Engineer: A loop tyrosine stands out at this site on the target, a flavodoxin-like domain-containing protein from Oceanospirillales.

The target sequence is: MAQIKIVVGSTYGNASQIAEDCAEQLQKMGHETDFLSEPTYEQVIDKPDVILICTSTVGQGEVPTNLMPLYCKLKDHQPDFSQVRFGLIALGDSSYETYAEGGKLMNELMRDLNAKPVGQALFIDSCETPDPDEAAASWVDEWSTKL

The starting 74-residue minibinder is: SEELRRKLRRLEKRERNIKEGIPKEREYLRRAEEEGQESFARIIRRVLEQMERDLRRTIAEREEAERELEAENQ

Folding the sequences together gives this model.
């Protein structure tokens, strides 16, 4: 059983819906989840154990607006996440040159803070992924076994 | 066709999601402007412009899908 903070970056609702489904699934598997739809720095640094990031990309390759304050504060304050494990679900649309870049930015940041990745990141492409909900569900099932 | 009905449902959901997201994004812009975060505000304005373009495209695609479905049901 892990204490999982689910950090959401969502502009069009797709990442938020996937994150909600993942949170429910992890709870059914016996984990404690803290669903952060407007994540703050203070929430994230409060005894972090596991962080699951579920985010889309906006603009010219930025993290979504609701996630940007957290991203900037983590980058500025540089907390030590060496005891933190993390996972990533990144959403994009490969018809844009900057698809999934928001997730890549978060991945780079977490590694710069010394967080330990669990498994491999899931990249969901709305153009290529035939069933994003099933892809996320299957991924979370496997990912949680590695915690 | 059933494929066309599925496409229409996807477009209707996307349209609704964008319409609900725009006022939230405008509120983020207002906060950024009040706090003097001009670089952040410029990013938010670009996101809003993209959301508005995506909404117009989605509406046009939905209307076309509706016309195609009506033609099938003649």
């Amino acid at each position: 059983m892990a204490q999982i903070k689910i950090v959401v970056g969502s502009t069009y609702g797709n990442a938020s819906q996937i994150a909600e489904d993942c949170a429910e699934q992890l709870q059914k598997m016996g984990h404690e989840t803290d669903f952060l739809s407007e994540p703050t720095y203070e929430q994230v640094i409060d005894k972090p154990d596991v962080i699951l990031i579920c985010t889309s990309t906006v603009g010219q390759g930025e993290v979504p607006t609701n996630l940007m304050p957290l991203y900037c504060k983590l980058k500025d304050h540089q907390p030590d996440f060496s005891q933190v494990r993390f996972g990533l679900i990144a959403l994009g649309d490969s018809s844009y040159e900057t698809y999934a870049e928001g997730g890549k930015l978060m991945n780079e940041l977490m590694r710069d803070l010394n967080a330990k990745p669990v498994g491999q990141a899931l990249f969901i492409d709305s153009c290529e992924t035939p069933d994003p909900d099933e892809a996320a569900a299957s991924w979370v099932d496997e990912w949680s076994t590695k915690l | 066709s059933e494929e066309l009905r599925r496409k229409l449902r996807r477009l209707e959901k996307r349209e609704r999601n964008i319409k609900e997201g725009i006022p939230k994004e405008r509120e983020y812009l207002r906060r950024a402007e009040e706090e003097g975060q001009e670089s952040f505000a410029r990013i938010i304005r670009r996101v809003l412009e993209q959301m508005e373009r995506d909404l117009r495209r989605t509406i046009a695609e939905r209307e076309e899908a509706e016309r195609e479905l009506e033609a099938e049901n003649q």

How do they meet?

Analyst: All structures and binding effects here are computed predictions, not laboratory findings. That tyrosine, target Tyr12, meets Arg14 and Ile18 of the binder's first helix and Met51 and Asp54 of its second. Binder Glu25, Tyr28, Phe40 and Ile44 gather around target Thr65.

Engineer: Does p.Arg14Tyr/p.Tyr28Thr/p.Gln50Thr improve recognition of the target?

Analyst: No, predicted recognition worsens, so the starting design remains the template, our best so far. There, binder Arg14 rests on target Tyr12 and binder Gln50 is peripheral, while binder Tyr28 hydrogen-bonds to target Glu38 and covers Thr65 and Asn66. Threonine may be too short to replace that ring, but the variant has no reliable pose to check.

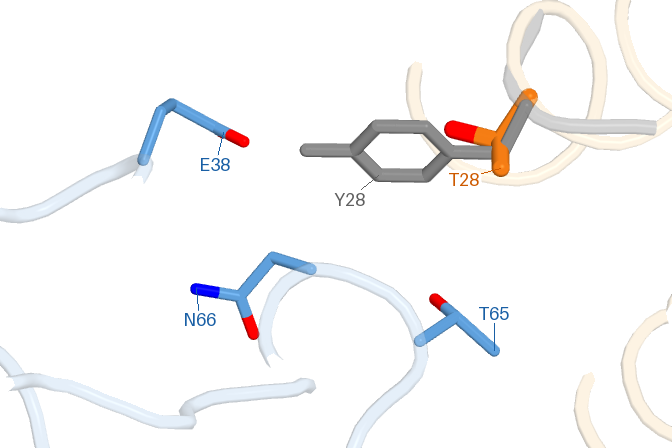
The p.Tyr28Thr site, with the old side chain gray, the new one orange, and target Glu38, Thr65 and Asn66 blue. The close-ups each come from a single predicted structure, whose polar contacts are dashed; the description keeps to bonds found in a majority of the models.

Engineer: Would p.Ile44Asn/p.Arg46Tyr strengthen the binder's grip?

Analyst: No, the predicted grip is much weaker, and the template stays. In its second helix, Ile44 lies against target Thr65 and Arg46 grazes target Gln60. Polar asparagine may spoil a nonpolar contact, though the variant cannot be placed with confidence.

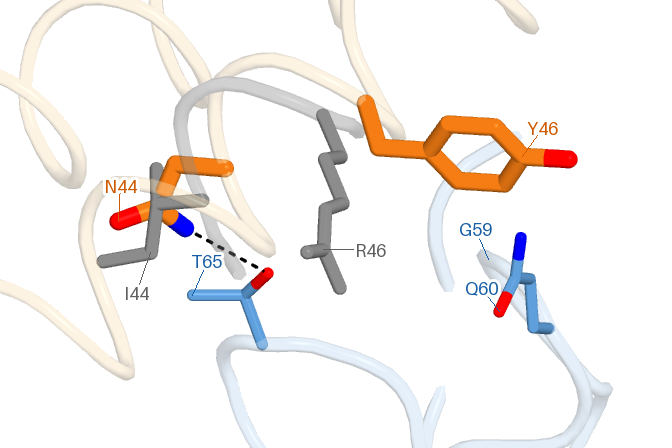
The p.Ile44Asn/p.Arg46Tyr sites with target Gly59, Gln60 and Thr65.

Engineer: What happens to binding with p.Gln50Ser/p.Asp54Ala?

Analyst: Predicted binding decreases, and the pair is dropped. Binder Gln50 only skims the target, but binder Asp54 hydrogen-bonds to target Tyr12 and Tyr96, which alanine's side chain cannot do. That is a plausible cause, although the new pose is uncertain.

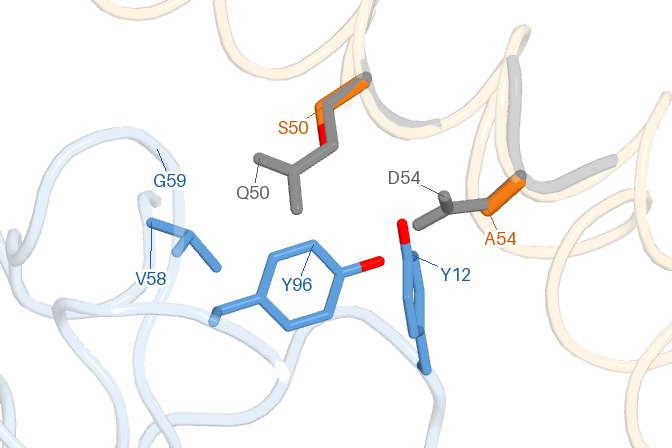
The p.Gln50Ser/p.Asp54Ala variant laid onto the template's pose, with target Tyr12, Val58, Gly59 and Tyr96.

Engineer: Does p.Phe40Asn/p.Met51Leu confer better recognition?

Analyst: No, modelled recognition worsens, so neither is kept. Binder Phe40 covers target Thr65, Met68 and Pro69, and binder Met51 lies against target Thr11 and Tyr12. Asparagine offers less nonpolar surface and leucine less reach. Either could matter, and no trustworthy pose emerges.

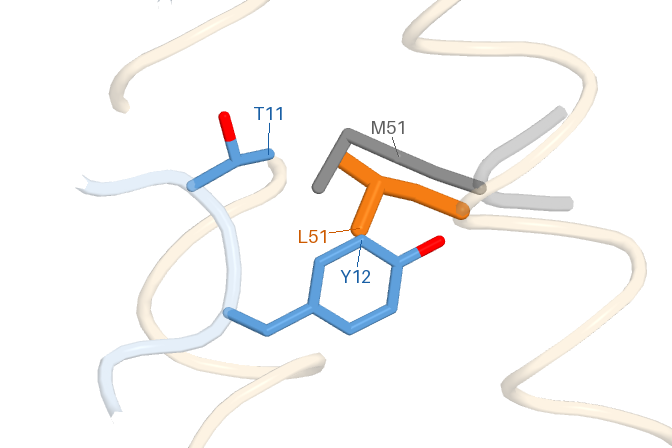
The p.Met51Leu site with target Thr11 and Tyr12.

Engineer: Would p.Val47His/p.Gln50Tyr tighten the grip?

Analyst: Yes, predicted binding strengthens, and this becomes the template. Binder His47 keeps valine's contact with target Val58, and its polar ring adds hydrogen bonds to target Glu62 and Thr65. A helical turn along, binder Tyr50 lies against target Gly59 and Gln60, where glutamine made little contact. Both seem to suit this loop, but the trial cannot divide the credit.

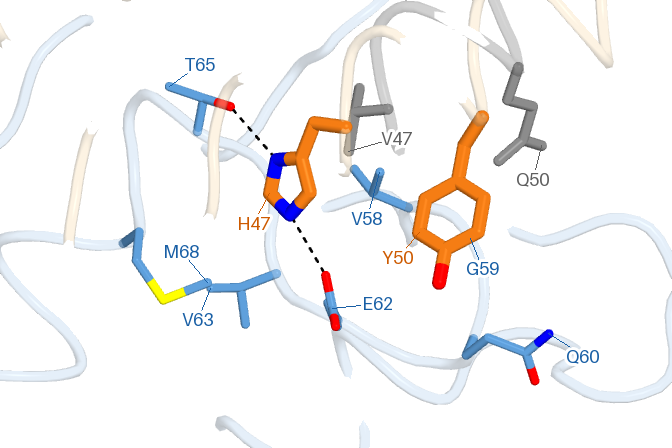
The p.Val47His/p.Gln50Tyr sites with target Val58, Gly59, Gln60, Glu62 and Thr65.

Engineer: If p.Ile18Arg/p.Tyr28Arg/p.Ile44Val goes in, what happens to binding?

Analyst: It decreases in the prediction, and the template holds. Binder Arg18 and Val44 still meet target Tyr12 and Thr65, respectively. Binder Arg28 trades tyrosine's contacts with target Glu38 for a salt bridge and hydrogen-bonds to target Thr65. However, binder His47 now touches Thr65 without bonding to it, and binder Tyr50 leaves target Gln60. Those losses may outweigh the new charge pair.

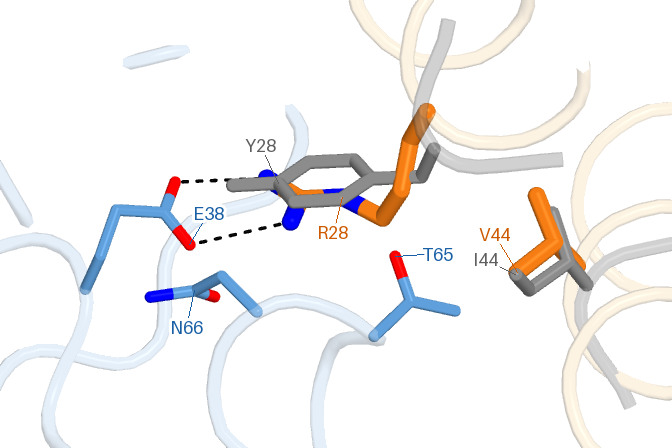
The p.Tyr28Arg/p.Ile44Val sites with target Glu38, Thr65 and Asn66.

Engineer: Does p.Arg31Lys/p.His47Val/p.Tyr50His improve recognition?

Analyst: No, predicted recognition worsens sharply, so the set is discarded. Binder Val47 retains target Val58 but cannot hydrogen-bond to Glu62 or Thr65, and the smaller binder His50 reaches only target Gly59. Target Glu38 also loses a faint contact with binder position 31 and its packing with binder Tyr28.

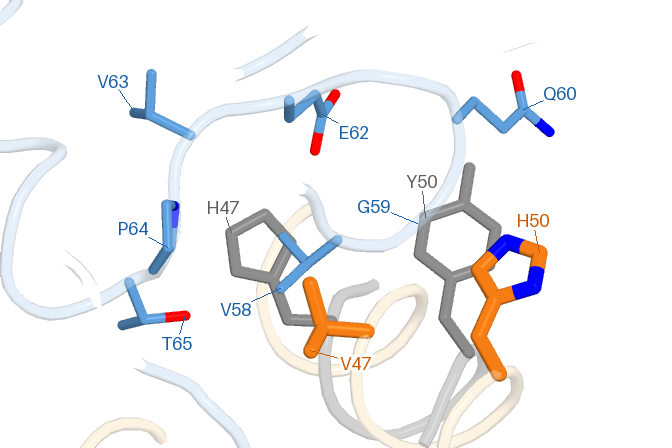
The p.His47Val/p.Tyr50His sites with target Val58, Gly59, Gln60, Glu62 and Thr65.

Engineer: Would p.Asn17Asp/p.Ile43Val strengthen the grip?

Analyst: Yes, the computed grip strengthens, and both join the template. The contacts do not readily explain it. Binder Asp17 gives up asparagine's hydrogen bond to target Asn14, and binder Val43 only brushes target Met68, which isoleucine pressed against. Binder Lys13 gains a hydrogen bond to target Asn14, which may compensate.

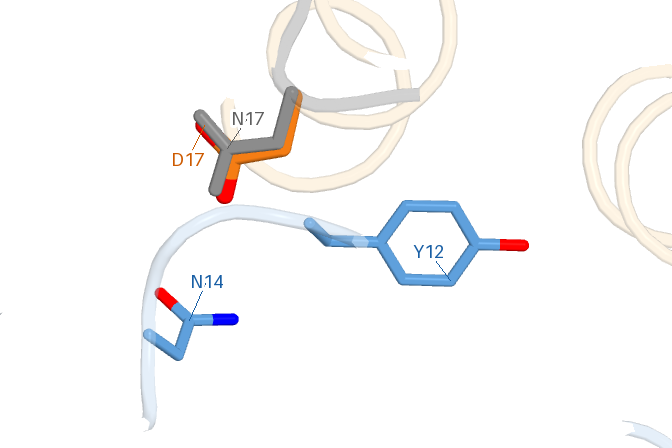
The p.Asn17Asp site with target Tyr12 and Asn14.

Engineer: What does p.Arg10Lys/p.Gly21Ala/p.Arg53Glu do to binding?

Analyst: Predicted binding increases, making this the template. Binder Gly21 hardly reached target Thr11, whereas Ala21 sits against target Tyr12. Binder His47 gains packing with target Pro64, and binder Asp54 with target Tyr12, although binder Arg14 loses a hydrogen bond to target Tyr96 and binder Tyr28 its packing with target Glu38. Alanine may fill a gap and steady the first helix. Binder positions 10 and 53 have no lasting target contact before or after, but could contribute indirectly.

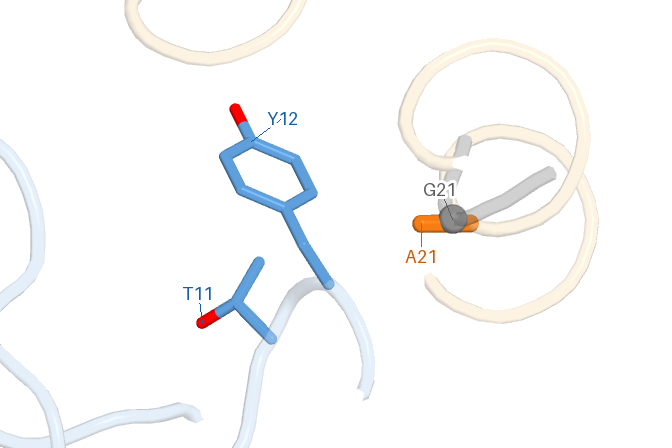
The p.Gly21Ala site with target Thr11 and Tyr12.

Engineer: Does p.His47Val/p.Tyr50Gln confer improved recognition?

Analyst: No, modelled recognition worsens, and the template stands. Binder Val47 keeps target Val58 but loses Pro64 and the hydrogen bonds to Glu62 and Thr65. Binder Tyr50, by now resting on target Val58 and Gly59, gives way to a glutamine that merely skims target Tyr12 and Tyr96. Reversing the earlier pair thus supports its value.

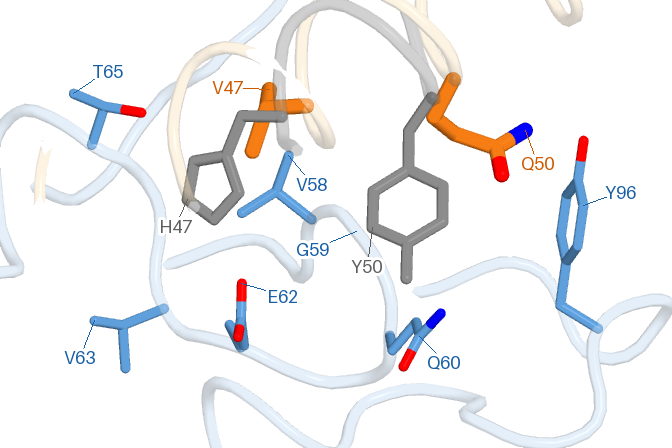
The p.His47Val/p.Tyr50Gln sites with target Val58, Gly59, Glu62, Thr65 and Tyr96.

Engineer: Would p.Asp17Leu/p.Ile18Ser/p.Tyr50Gln give a firmer grip?

Analyst: No, the predicted grip weakens, and none is retained. Binder position 17 stays marginal, the small Ser18 loses most of isoleucine's contact with target Tyr12, and binder Gln50 has no stable partner. Binder Asp54 also lets go of target Tyr12, and binder His47 of target Pro64, suggesting that both loops are held more loosely.

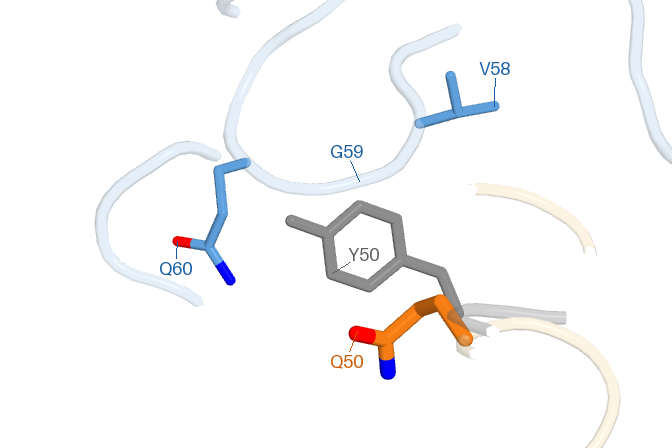
The p.Tyr50Gln site with target Val58, Gly59 and Gln60.

Engineer: How does binding respond to p.Phe40Ser/p.His47Ala?

Analyst: Predicted binding falls steeply, leaving the template unchanged. Binder Ser40 abandons target Thr65, Met68 and Pro69. Binder Ala47 lacks histidine's hydrogen bonds and scarcely reaches target Val58, which binder Tyr50 also stops covering. A new salt bridge from binder Arg14 to target Asp93 apparently cannot offset losing both rings.

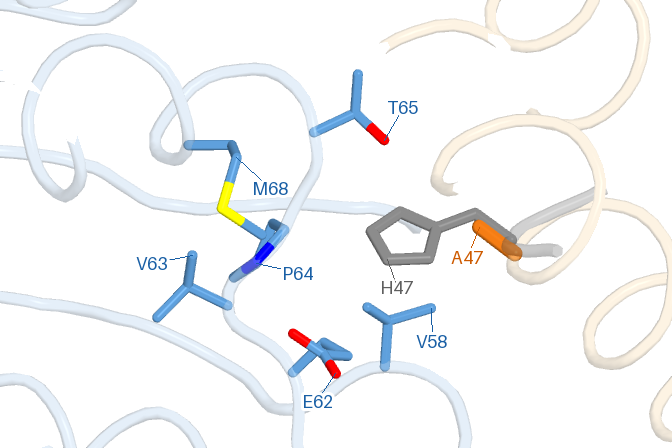
The p.His47Ala site with target Val58, Glu62, Pro64 and Thr65.

Engineer: Does p.Lys13His/p.Tyr50Asp/p.Asp54Tyr improve recognition?

Analyst: No, computed recognition is far worse, so the template stays. Binder His13 loses lysine's now faint contact with target Asn14, and binder Asp50 only grazes target Gly59. Binder Tyr54 still touches target Tyr12 but lacks aspartate's hydrogen bonds to it and Tyr96, while binder His47 leaves target Pro64. The ring and the carboxylate seem poorly suited to each other's places.

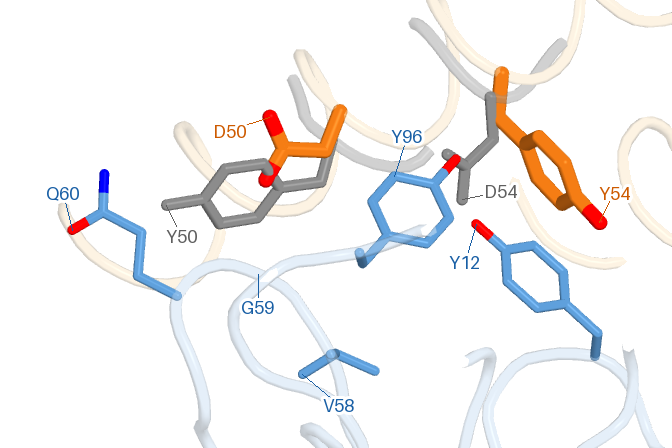
The p.Tyr50Asp/p.Asp54Tyr sites with target Tyr12, Val58, Gly59 and Tyr96.

Engineer: Would p.Arg14Gly/p.His47Ser strengthen the grip?

Analyst: No, the modelled grip weakens greatly, and both are dropped. Binder Ser47 is polar but apparently too short for histidine's bonds and packing, managing only a light touch on target Thr65. Binder Tyr50 also loses target Val58. Binder Gly14 removes just a marginal contact with target Tyr12, though glycine may loosen the helix too.

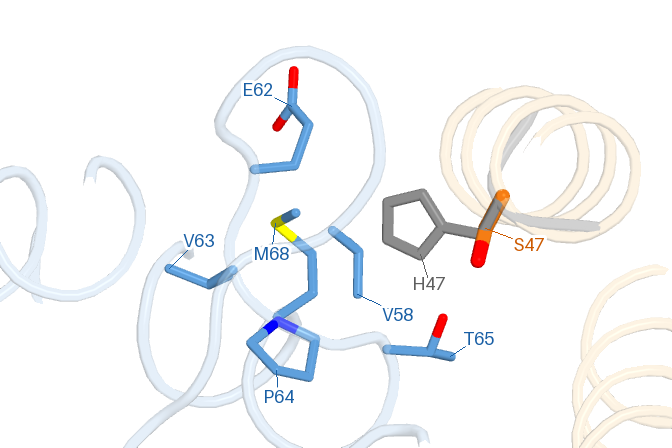
The p.His47Ser site with target Val58, Glu62, Pro64 and Thr65.

Engineer: What happens to binding with p.Glu25Gln/p.Tyr50Asp?

Analyst: It is predicted to drop sharply, so neither carries forward. Binder Gln25 keeps the hydrogen bond to target Thr65 but not the packing. Binder Asp50 cannot cover target Val58 and Gly59, and its charge may be unwelcome by a loop carrying Glu62. Packing also disappears between binder His47 and target Pro64, and between binder Asp54 and target Tyr12.

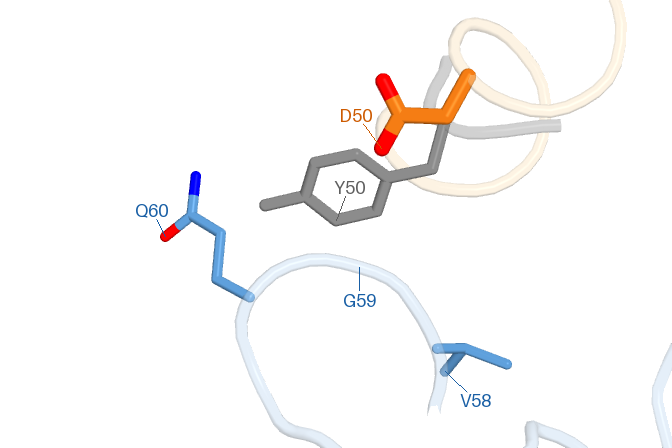
The p.Tyr50Asp site with target Val58, Gly59 and Gln60.

Engineer: Does p.Arg14Met/p.Glu25Ile/p.Tyr28Asn confer better recognition?

Analyst: No, predicted recognition is much worse, and the template is kept. Its Arg14 is peripheral, but its Glu25 and Tyr28 hydrogen-bond to target Thr65 and Glu38, respectively. Isoleucine's side chain cannot form such a bond, and asparagine lacks tyrosine's reach. Without a dependable pose, that explanation is tentative.

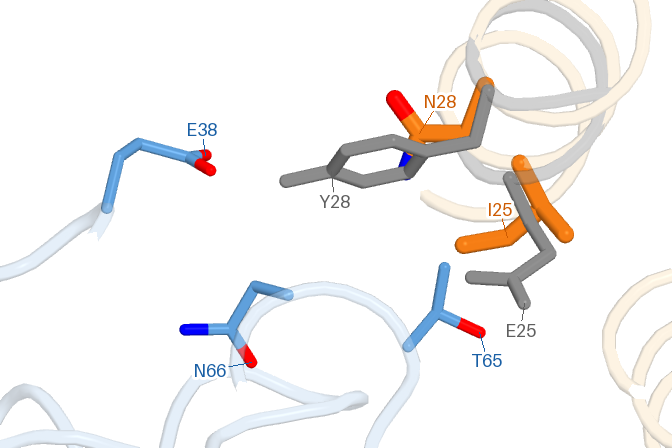
The p.Glu25Ile/p.Tyr28Asn sites, with the variant laid onto the template's pose, beside target Glu38, Thr65 and Asn66.

Engineer: Which design is best overall?

Analyst: The one carrying p.Arg10Lys/p.Asn17Asp/p.Gly21Ala/p.Ile43Val/p.Val47His/p.Gln50Tyr/p.Arg53Glu. It is predicted to bind far better than the start, with a confidently modelled interface.

Its sequence is: SEELRRKLRKLEKRERDIKEAIPKEREYLRRAEEEGQESFARVIRRHLEYMEEDLRRTIAEREEAERELEAENQ

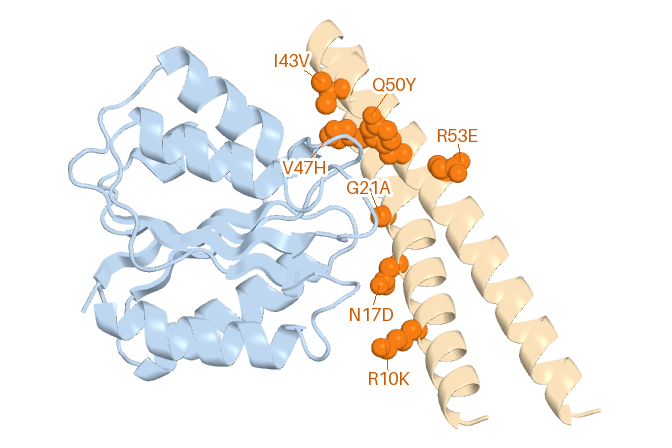
The whole final complex, with the target pale blue, the binder pale orange and side chains that differ from the start as orange spheres.

Engineer: What does this target want from a binder?

Analyst: Along the target loop from Val58 to Pro64, the predictions favor binder His47, which both packs and hydrogen-bonds, and the broad ring of binder Tyr50, with binder Arg46 forming a salt bridge to target Glu62. Around target Tyr12, they favor nonpolar binder Ile18, Ala21 and Met51, with binder Asp54 bonding to that tyrosine and joining binder Arg57 at target Tyr96. Around target Thr65, they favor hydrophobic binder Phe40 and Ile44, a hydrogen bond from binder Glu25, and binder Tyr28 reaching to target Glu38.

Because mutations come in groups, each individual preference is an inference. With that caution, the predictions disfavor valine or small residues at binder position 47, aspartate at 50, small polar replacements at 18, 28, 40 and 44, and giving up the carboxylate at 54.